# Side-chain replacements in a nanobody against a TolC family protein

The target is a TolC family protein from Rhodocytophaga, possibly a single domain of it: MPPSLKSFINSCLFLCLFIVQACTSDVEETQVLEAAQAYARQNSDIAVNIQAESILEDYARVKVTPKNPGEADEALMYLKKVKGRWEGISLGTGFSPEDYEKLGIPEKIR

The starting nanobody, numbered sequentially along its chain: QVQLQESGGGLVQAGGSLRLSCAASGSISSNNPMGWYRQAPGKQREFVAISAQVGKFYAGSVKGRFTISRDNAKNTVYLQMNSLEPEDTAVYYCNVYLQGERYWGQGTQVTVSA

The two are predicted to dock like this:
């Protein structure tokens, strides 16, 4: 097998892995954002924009920003995947170490 | 069926402090967000603060001056208001989010004089 053909085949395998990883990340992020919007509505009537910041295993952190500036401060929301579905578990501008421990939030996304 | 009773409002000079309380009765739990909104004369009701299941969330205009806290054993939420300004004058309403709806108290008047 010529060296140039072997190198080409290896490059195609790496590219395919990146494409699959990107597709699964987009689907997971969409599910997180949909759950985050639902949880935000449970906590206030304020219209918000939500931006995913981290997804780590069964936990996610998103940033929540009011659509009308000055209506409220930006906040963080944490979500947990339970039985295959994402659910909001906390929303606020600050959390204590005790809050993180009670919720089981991984240190890497605190 | 939820009933909310606010207390602690009153008249205070600018720079002063007040602490509001809201006791909830009925079938609620620590999982039900509770919070405060306010309505000044001639204005729409606006968000002040909310205590989520865990975590707290504030309006930008009250950040650093107001602190929400909650006693889940008593189903009571508190609003500590410091460094009060005349613009904080309003009727303050307690609320709880339960089963897809918000329930409101009757309100307590806060008046901040110059």
């Amino acid at each position: 097998m010529p060296p140039s053909l072997k190198s080409f085949i290896n490059s195609c395998l790496f590219l395919c892995l990146f494409i699959v990883q990107a597709c699964t990340s987009d689907v997971e992020e969409t599910q997180v954002l949909e759950a985050a919007q639902a949880y935000a509505r449970q906590n206030s009537d304020i219209a918000v924009n939500i931006q995913a910041e981290s997804i780590l295993e069964d936990y996610a952190r998103v940033k929540v920003t009011p659509k009308n500036p000055g209506e409220a401060d930006e906040a963080l929301m944490y979500l947990k995947k339970v039985k295959g579905r994402w659910e909001g578990i906390s929303l606020g501008t600050g959390f204590s170490p005790e809050d993180y421990e009670k919720l089981g939030i991984p240190e890497k996304i605190r | 069926q939820v009933q909310l009773q606010e207390s602690g409002g009153g008249l205070v000079q600018a720079g002063g402090s007040l602490r509001l309380s809201c006791a909830a009765s009925g079938s609620i739990s620590s999982n039900n967000p509770m919070g405060w909104y306010r309505q000044a004369p001639g204005k729409q009701r606006e968000f002040v603060a909310i205590s989520a299941q865990v975590g707290k969330f504030y309006a930008g205009s009250v950040k650093g001056r107001f602190t929400i806290s909650r006693d889940n054993a008593k189903n009571t939420v508190y609003l500590q208001m410091n460094s009060l300004e005349p613009e904080d004058t309003a009727v303050y309403y307690c609320n709880v989010y339960l089963q897809g709806e918000r329930y409101w108290g009757q309100g307590t008047q806060v008046t901040v004089s110059a």

All structures and outcomes here come from computational predictions of the interface, not from measurement.

## Phenylalanine 57 to tyrosine, tyrosine 97 to arginine

If phenylalanine 57 to tyrosine and tyrosine 97 to arginine are tested together, the candidate should come out behind the starting nanobody, our baseline. The replacements add a hydroxyl in CDR2 and a positive charge in CDR3. Neither design has a reliable placement on the target, so contacts cannot explain the difference.

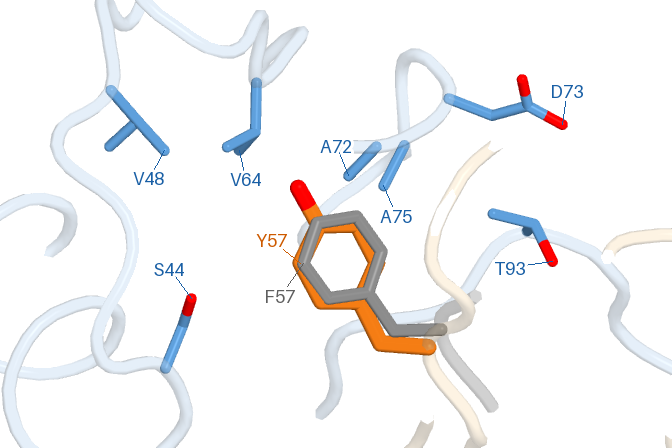
Phenylalanine 57 to tyrosine, old side chain gray and new orange, with target residues including Ala75 and Thr93 in blue. Throughout, dashed lines are the polar contacts of just the one model drawn; a bond that most other predictions lack is treated as absent in the text.

## Glutamine 53 to glycine, tyrosine 58 to asparagine

Carrying glutamine 53 to glycine and tyrosine 58 to asparagine, the binder is predicted to bind better than the baseline. A credible complex now appears, in which the binder's Gly53 grazes target Ile89 and its Asn58 brushes the target loop at Ala72 and Asp73. These contacts are light, so the benefit may come from removing bulk that kept CDR2 off the surface. Both replacements enter the baseline.

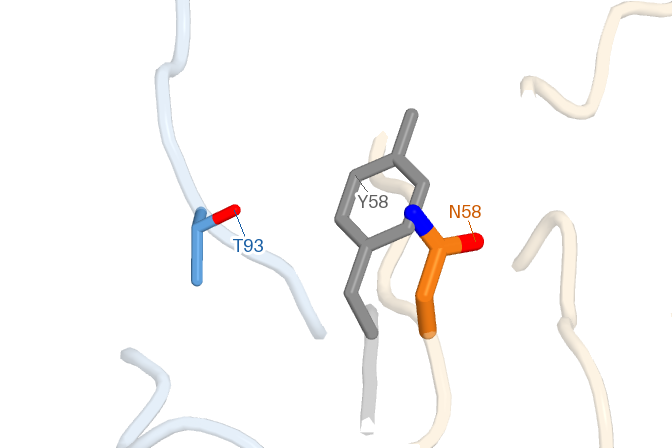
Tyrosine 58 to asparagine, with target Thr93.

## Isoleucine 50 to leucine, tyrosine 97 to isoleucine

With isoleucine 50 to leucine and tyrosine 97 to isoleucine, affinity probably sinks far below the baseline. The binder's Ile50, in CDR2, and Tyr97 rest against Asn43 and Gln42 of a target helix, whereas the candidate has no dependable placement. Moving a branch point and removing a flat ring both preserve hydrophobic character, which suggests that shape matters here.

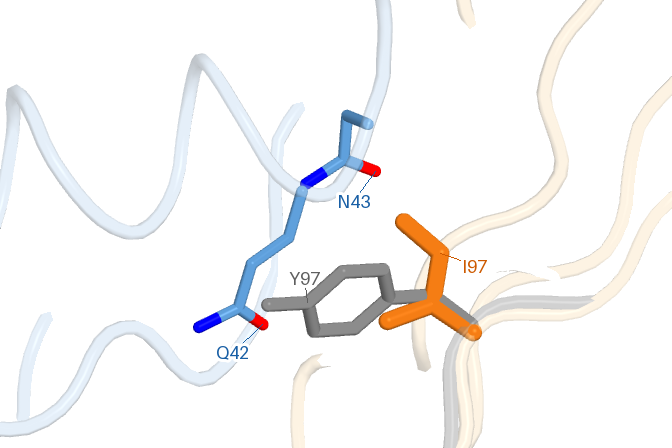
Tyrosine 97 to isoleucine, overlaid on the baseline pose, with target Gln42 and Asn43.

## Isoleucine 50 to histidine, tyrosine 97 to glutamine

With isoleucine 50 to histidine and tyrosine 97 to glutamine, affinity will probably fall sharply. Both new side chains could in principle hydrogen-bond to the amides of target Gln42 and Asn43, yet the complex becomes uncertain. Polarity alone does not appear to substitute for the original packing.

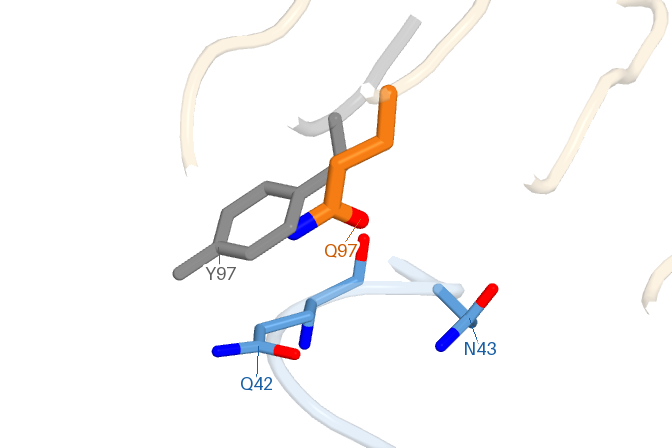
Tyrosine 97 to glutamine, with target Gln42 and Asn43.

## Isoleucine 50 to glutamate, phenylalanine 57 to leucine

The model says that isoleucine 50 to glutamate with phenylalanine 57 to leucine likely weakens binding severely. In the baseline both binder residues touch target Asn43, and Phe57 also reaches target Leu91. The candidate does not dock convincingly. Burying a carboxylate could be costly, though the leucine may contribute too.

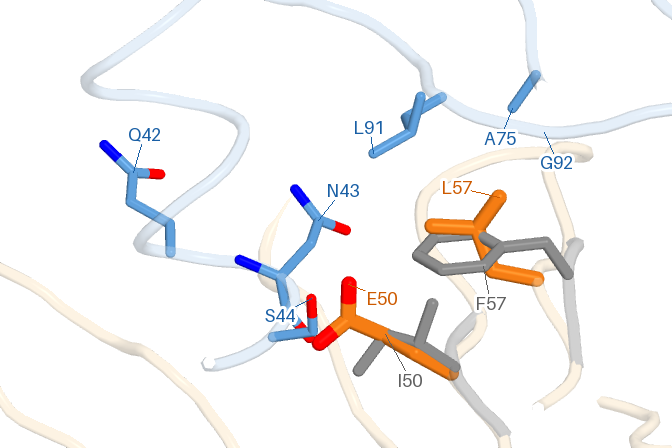
Isoleucine 50 to glutamate and phenylalanine 57 to leucine, overlaid on the baseline pose, with target Asn43 and Leu91.

## Alanine 59 to leucine, tyrosine 97 to valine

As for alanine 59 to leucine with tyrosine 97 to valine, the binder is expected to end up binding worse. Its Ala59 only skims target Glu71 and Ala72, and the candidate has no settled position to inspect. Leucine may crowd that loop, while valine offers target Gln42 much less surface than a ring.

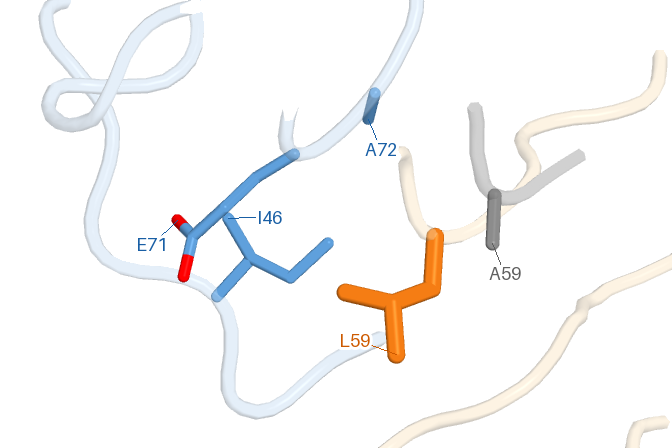
Alanine 59 to leucine, with target Ile46, Glu71 and Ala72.

## Proline 33 to leucine, alanine 52 to glutamate

If proline 33 to leucine and alanine 52 to glutamate are tested, the candidate should come out far behind the baseline. The binder's Pro33, in CDR1, lies against target Asn43, and its Ala52 backbone hydrogen-bonds to target Ser90. Longer side chains could obstruct such close approaches, although the resulting complex is too uncertain to show this.

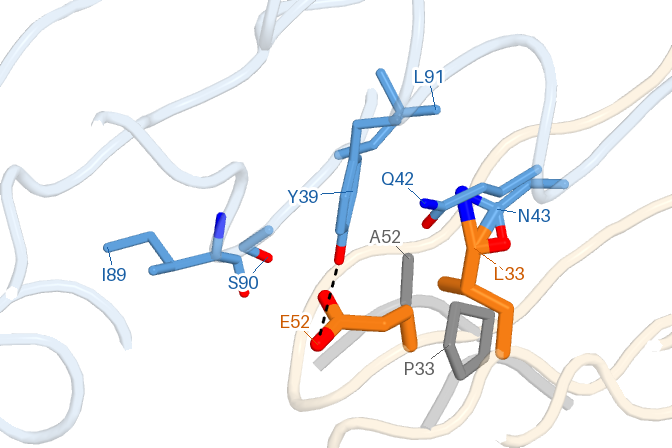
Proline 33 to leucine and alanine 52 to glutamate, with target Tyr39, Asn43 and Ser90.

## Lysine 56 to asparagine, arginine 102 to aspartate

Carrying lysine 56 to asparagine and arginine 102 to aspartate, the binder is predicted to bind worse, and its placement becomes doubtful. Its Lys56 pairs with target Thr93 through the backbone, which asparagine could also do. Its Arg102, in CDR3, hydrogen-bonds to the backbone of target Arg41 and Gln42. Aspartate is short and cannot donate to carbonyls, making it the likelier cause.

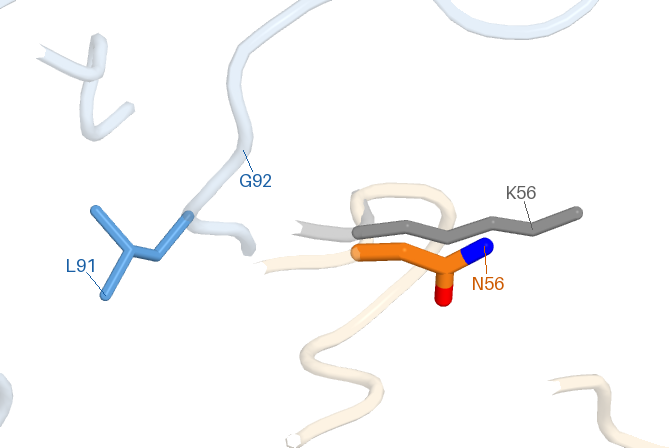
Lysine 56 to asparagine, with target Leu91 and Gly92.

## Alanine 52 to leucine, phenylalanine 57 to threonine

With alanine 52 to leucine and phenylalanine 57 to threonine, affinity probably sinks well below the baseline, and no trustworthy complex remains. Leucine, like glutamate, may be too large where the binder's backbone meets target Ser90. Threonine also gives up much of the hydrophobic surface that faces target Leu91.

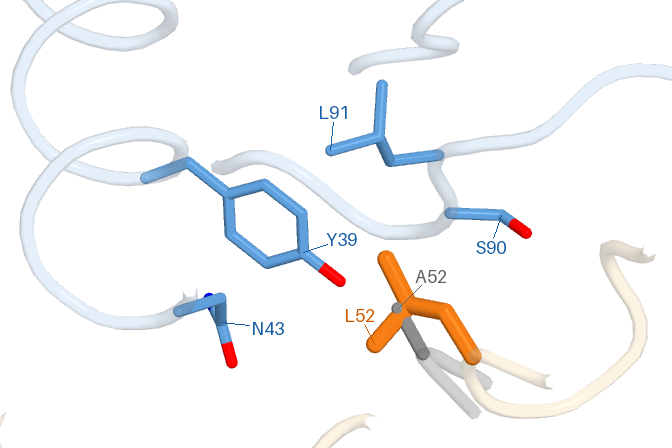
Alanine 52 to leucine, with target Tyr39, Ser90 and Leu91.

## Proline 33 to histidine, tyrosine 97 to threonine

Given proline 33 to histidine and tyrosine 97 to threonine, affinity will probably drop steeply. The pair alters the binder's contacts with target Asn43 and Gln42 at once, and the model cannot place it securely. The helix may need both the compact proline and the broad aromatic ring.

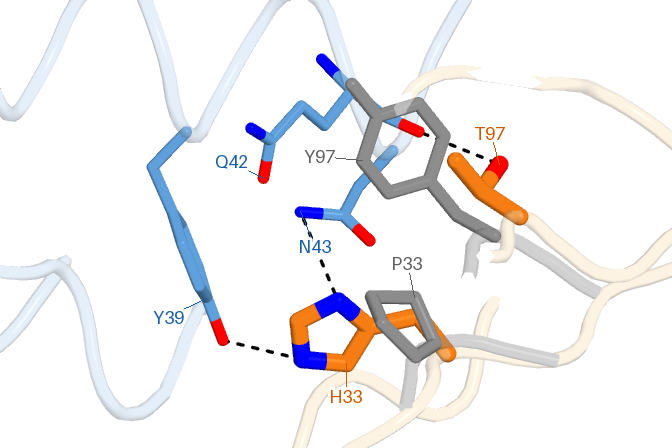
Proline 33 to histidine and tyrosine 97 to threonine, with target Tyr39, Gln42 and Asn43.

## Isoleucine 50 to threonine, phenylalanine 57 to isoleucine

According to the model, isoleucine 50 to threonine with phenylalanine 57 to isoleucine likely enhances binding. The binder's Thr50 keeps isoleucine's beta branch and its contact with target Asn43, and adds a hydrogen bond to that residue's backbone. The binder's Ile57 leaves Asn43 and sits on target strand residues Ala75, Leu91 and Gly92, a nonpolar patch suited to an aliphatic group. Its Pro33 also gains contact with target Gln42. Neither replacement can be credited alone, and both join the baseline.

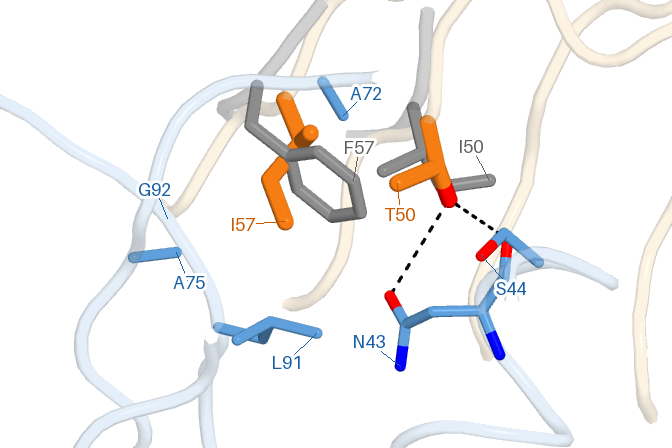
Isoleucine 50 to threonine and phenylalanine 57 to isoleucine, with target Asn43, Ala75, Leu91 and Gly92.

## Threonine 50 to serine, glycine 55 to phenylalanine

As for threonine 50 to serine with glycine 55 to phenylalanine, the binder is expected to end up binding much worse, without a clear docking position. Serine retains the hydroxyl but loses a methyl beside target Asn43. The binder's Gly55 backbone hydrogen-bonds to target Ser90, and a large side chain may distort that stretch of CDR2.

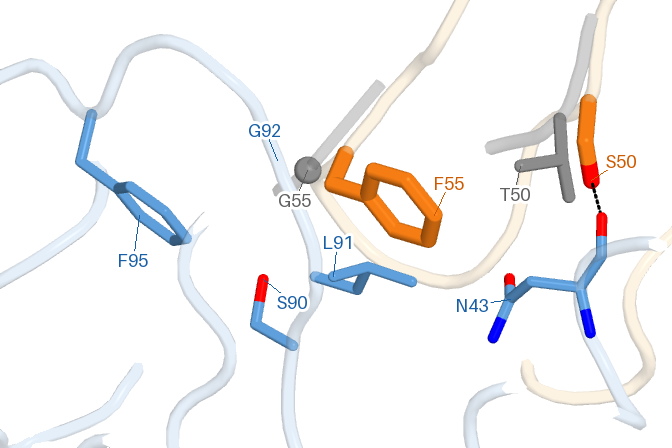
Threonine 50 to serine and glycine 55 to phenylalanine, with target Asn43, Ser90 and Phe95.

## Valine 54 to asparagine, tyrosine 97 to arginine

If valine 54 to asparagine and tyrosine 97 to arginine are tested, the candidate should fall far behind the baseline. The binder's Val54 nestles against target Phe95, Asp99 and Leu103, where a short, neutral amide may be a poor substitute. The ring facing target Gln42 also goes, and the unreliable complex cannot separate the two effects.

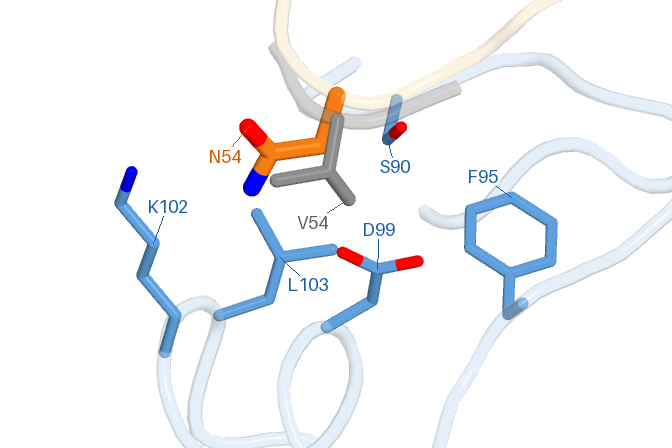
Valine 54 to asparagine, with target Phe95, Asp99 and Leu103.

## Threonine 50 to isoleucine, alanine 59 to isoleucine

Carrying threonine 50 to isoleucine and alanine 59 to isoleucine, the binder is predicted to bind far worse and has no convincing placement. It gives up the hydroxyl that bonds to target Asn43. An earlier baseline docks with isoleucine at binder position 50, however, so I suspect the added bulk near target Glu71.

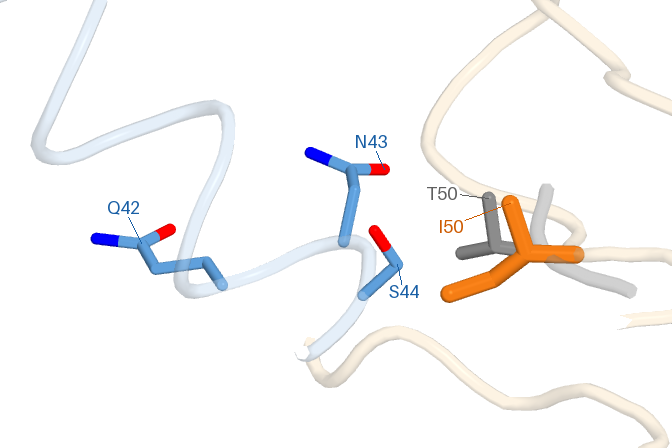
Threonine 50 to isoleucine, with target Gln42, Asn43 and Ser44.

## Glycine 55 to histidine, alanine 59 to histidine

With glycine 55 to histidine and alanine 59 to histidine, affinity probably sinks far below the baseline. The binder's His55 leans on target Phe95, and its His59 meets target Glu71 and hydrogen-bonds to the backbone there and at Gly70. Its Phe47 gains target Ala72, and its Arg102 gains target Ser44.

But the backbone bonds from binder positions 52 and 55 to target Ser90 disappear, and the binder's Val54 leaves target Phe95 and Asp99. The new contacts apparently do not compensate for unseating CDR2.

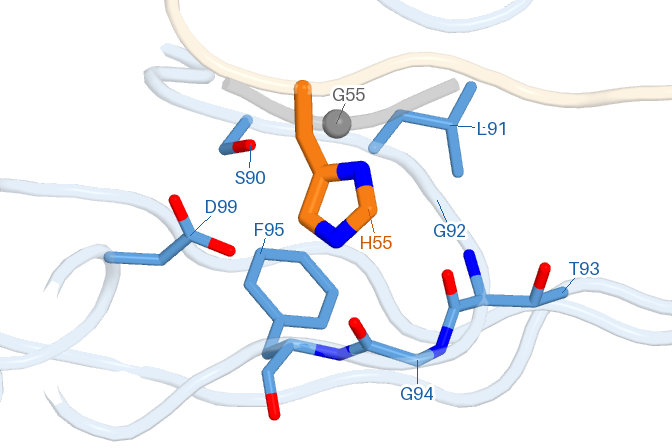
Glycine 55 to histidine, with target Ser90, Phe95 and Asp99.

## Valine 54 to arginine, tyrosine 97 to phenylalanine

With valine 54 to arginine and tyrosine 97 to phenylalanine, affinity will probably rise greatly. The binder's Arg54 trades valine's contacts with target Phe95 and Leu103 for a salt bridge to Asp99 on a target helix. It also lies against target Lys102, despite their like charges. The binder's Phe97 still covers target Gln42, so the hydroxyl seems dispensable.

New backbone hydrogen bonds join binder Ala52, Lys56 and Asn58 to target Leu91, Thr93 and Asp73, respectively. The binder loses the bonds from Thr50 to target Asn43 and from Gly55 to target Ser90, along with Lys63's packing on target Asp73. The salt bridge and closer backbone pairing plausibly outweigh this, though neither replacement is tested alone. Both enter the baseline.

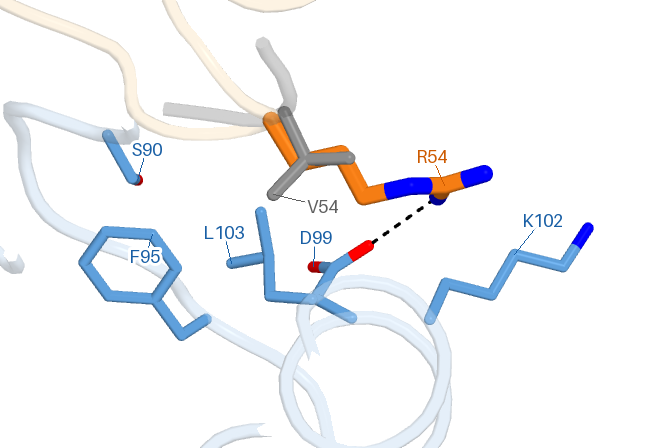
Valine 54 to arginine, with target Phe95, Asp99, Lys102 and Leu103.

## Threonine 50 to tyrosine, alanine 59 to isoleucine

The model says that threonine 50 to tyrosine with alanine 59 to isoleucine likely diminishes binding greatly. The binder's Thr50 now only grazes target Asn43, and its Ala59 skims target Glu71 and Ala72. With both enlarged, the placement becomes unreliable, suggesting that a light contact need not mean spare room.

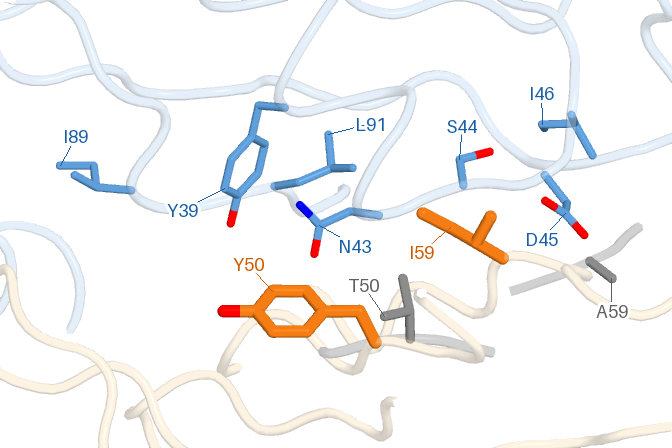
Threonine 50 to tyrosine and alanine 59 to isoleucine, with target Asn43, Ser44 and Ile46.

## What the predictions favor

The best design carries Thr50, Gly53, Arg54, Ile57, Asn58 and Phe97. It has a confidently modelled interface and is predicted to bind far better than the starting nanobody.

Its sequence: QVQLQESGGGLVQAGGSLRLSCAASGSISSNNPMGWYRQAPGKQREFVATSAGRGKINAGSVKGRFTISRDNAKNTVYLQMNSLEPEDTAVYYCNVFLQGERYWGQGTQVTVSA

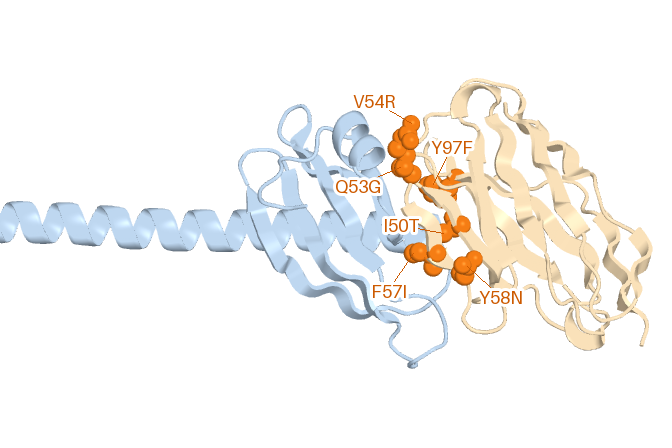
The final complex, target pale blue and binder pale orange, with side chains that differ from the start as orange spheres.

The predictions favor a CDR2 whose backbone lies close to the target. Binder positions 52, 53 and 56 hydrogen-bond to the target strand from Ser90 to Thr93, while 58 and 60 pair with the target loop at Asp73 and Glu71. Around this core, the binder does best with arginine at 54 for target Asp99 and isoleucine at 57 for the patch around target Leu91.

The target helix from Tyr39 to Asn43 appears to prefer the binder's proline at 33, a compact beta-branched residue at 50, an aromatic ring at 97 and arginine's hydrogen-bond donors at 102. The binder's Asn31 also engages target Tyr39 and Ile89. From the framework, Tyr37 bonds to target Asp45, Phe47 covers target Ser44 and Ile46, and Lys63 forms a salt bridge with target Asp73.

The predictions disfavor enlarging binder positions 33, 52, 55 or 59, removing the ring at 97, and gaining side-chain contacts at the expense of backbone pairing. Because every candidate changes two residues, each single-position preference remains an inference.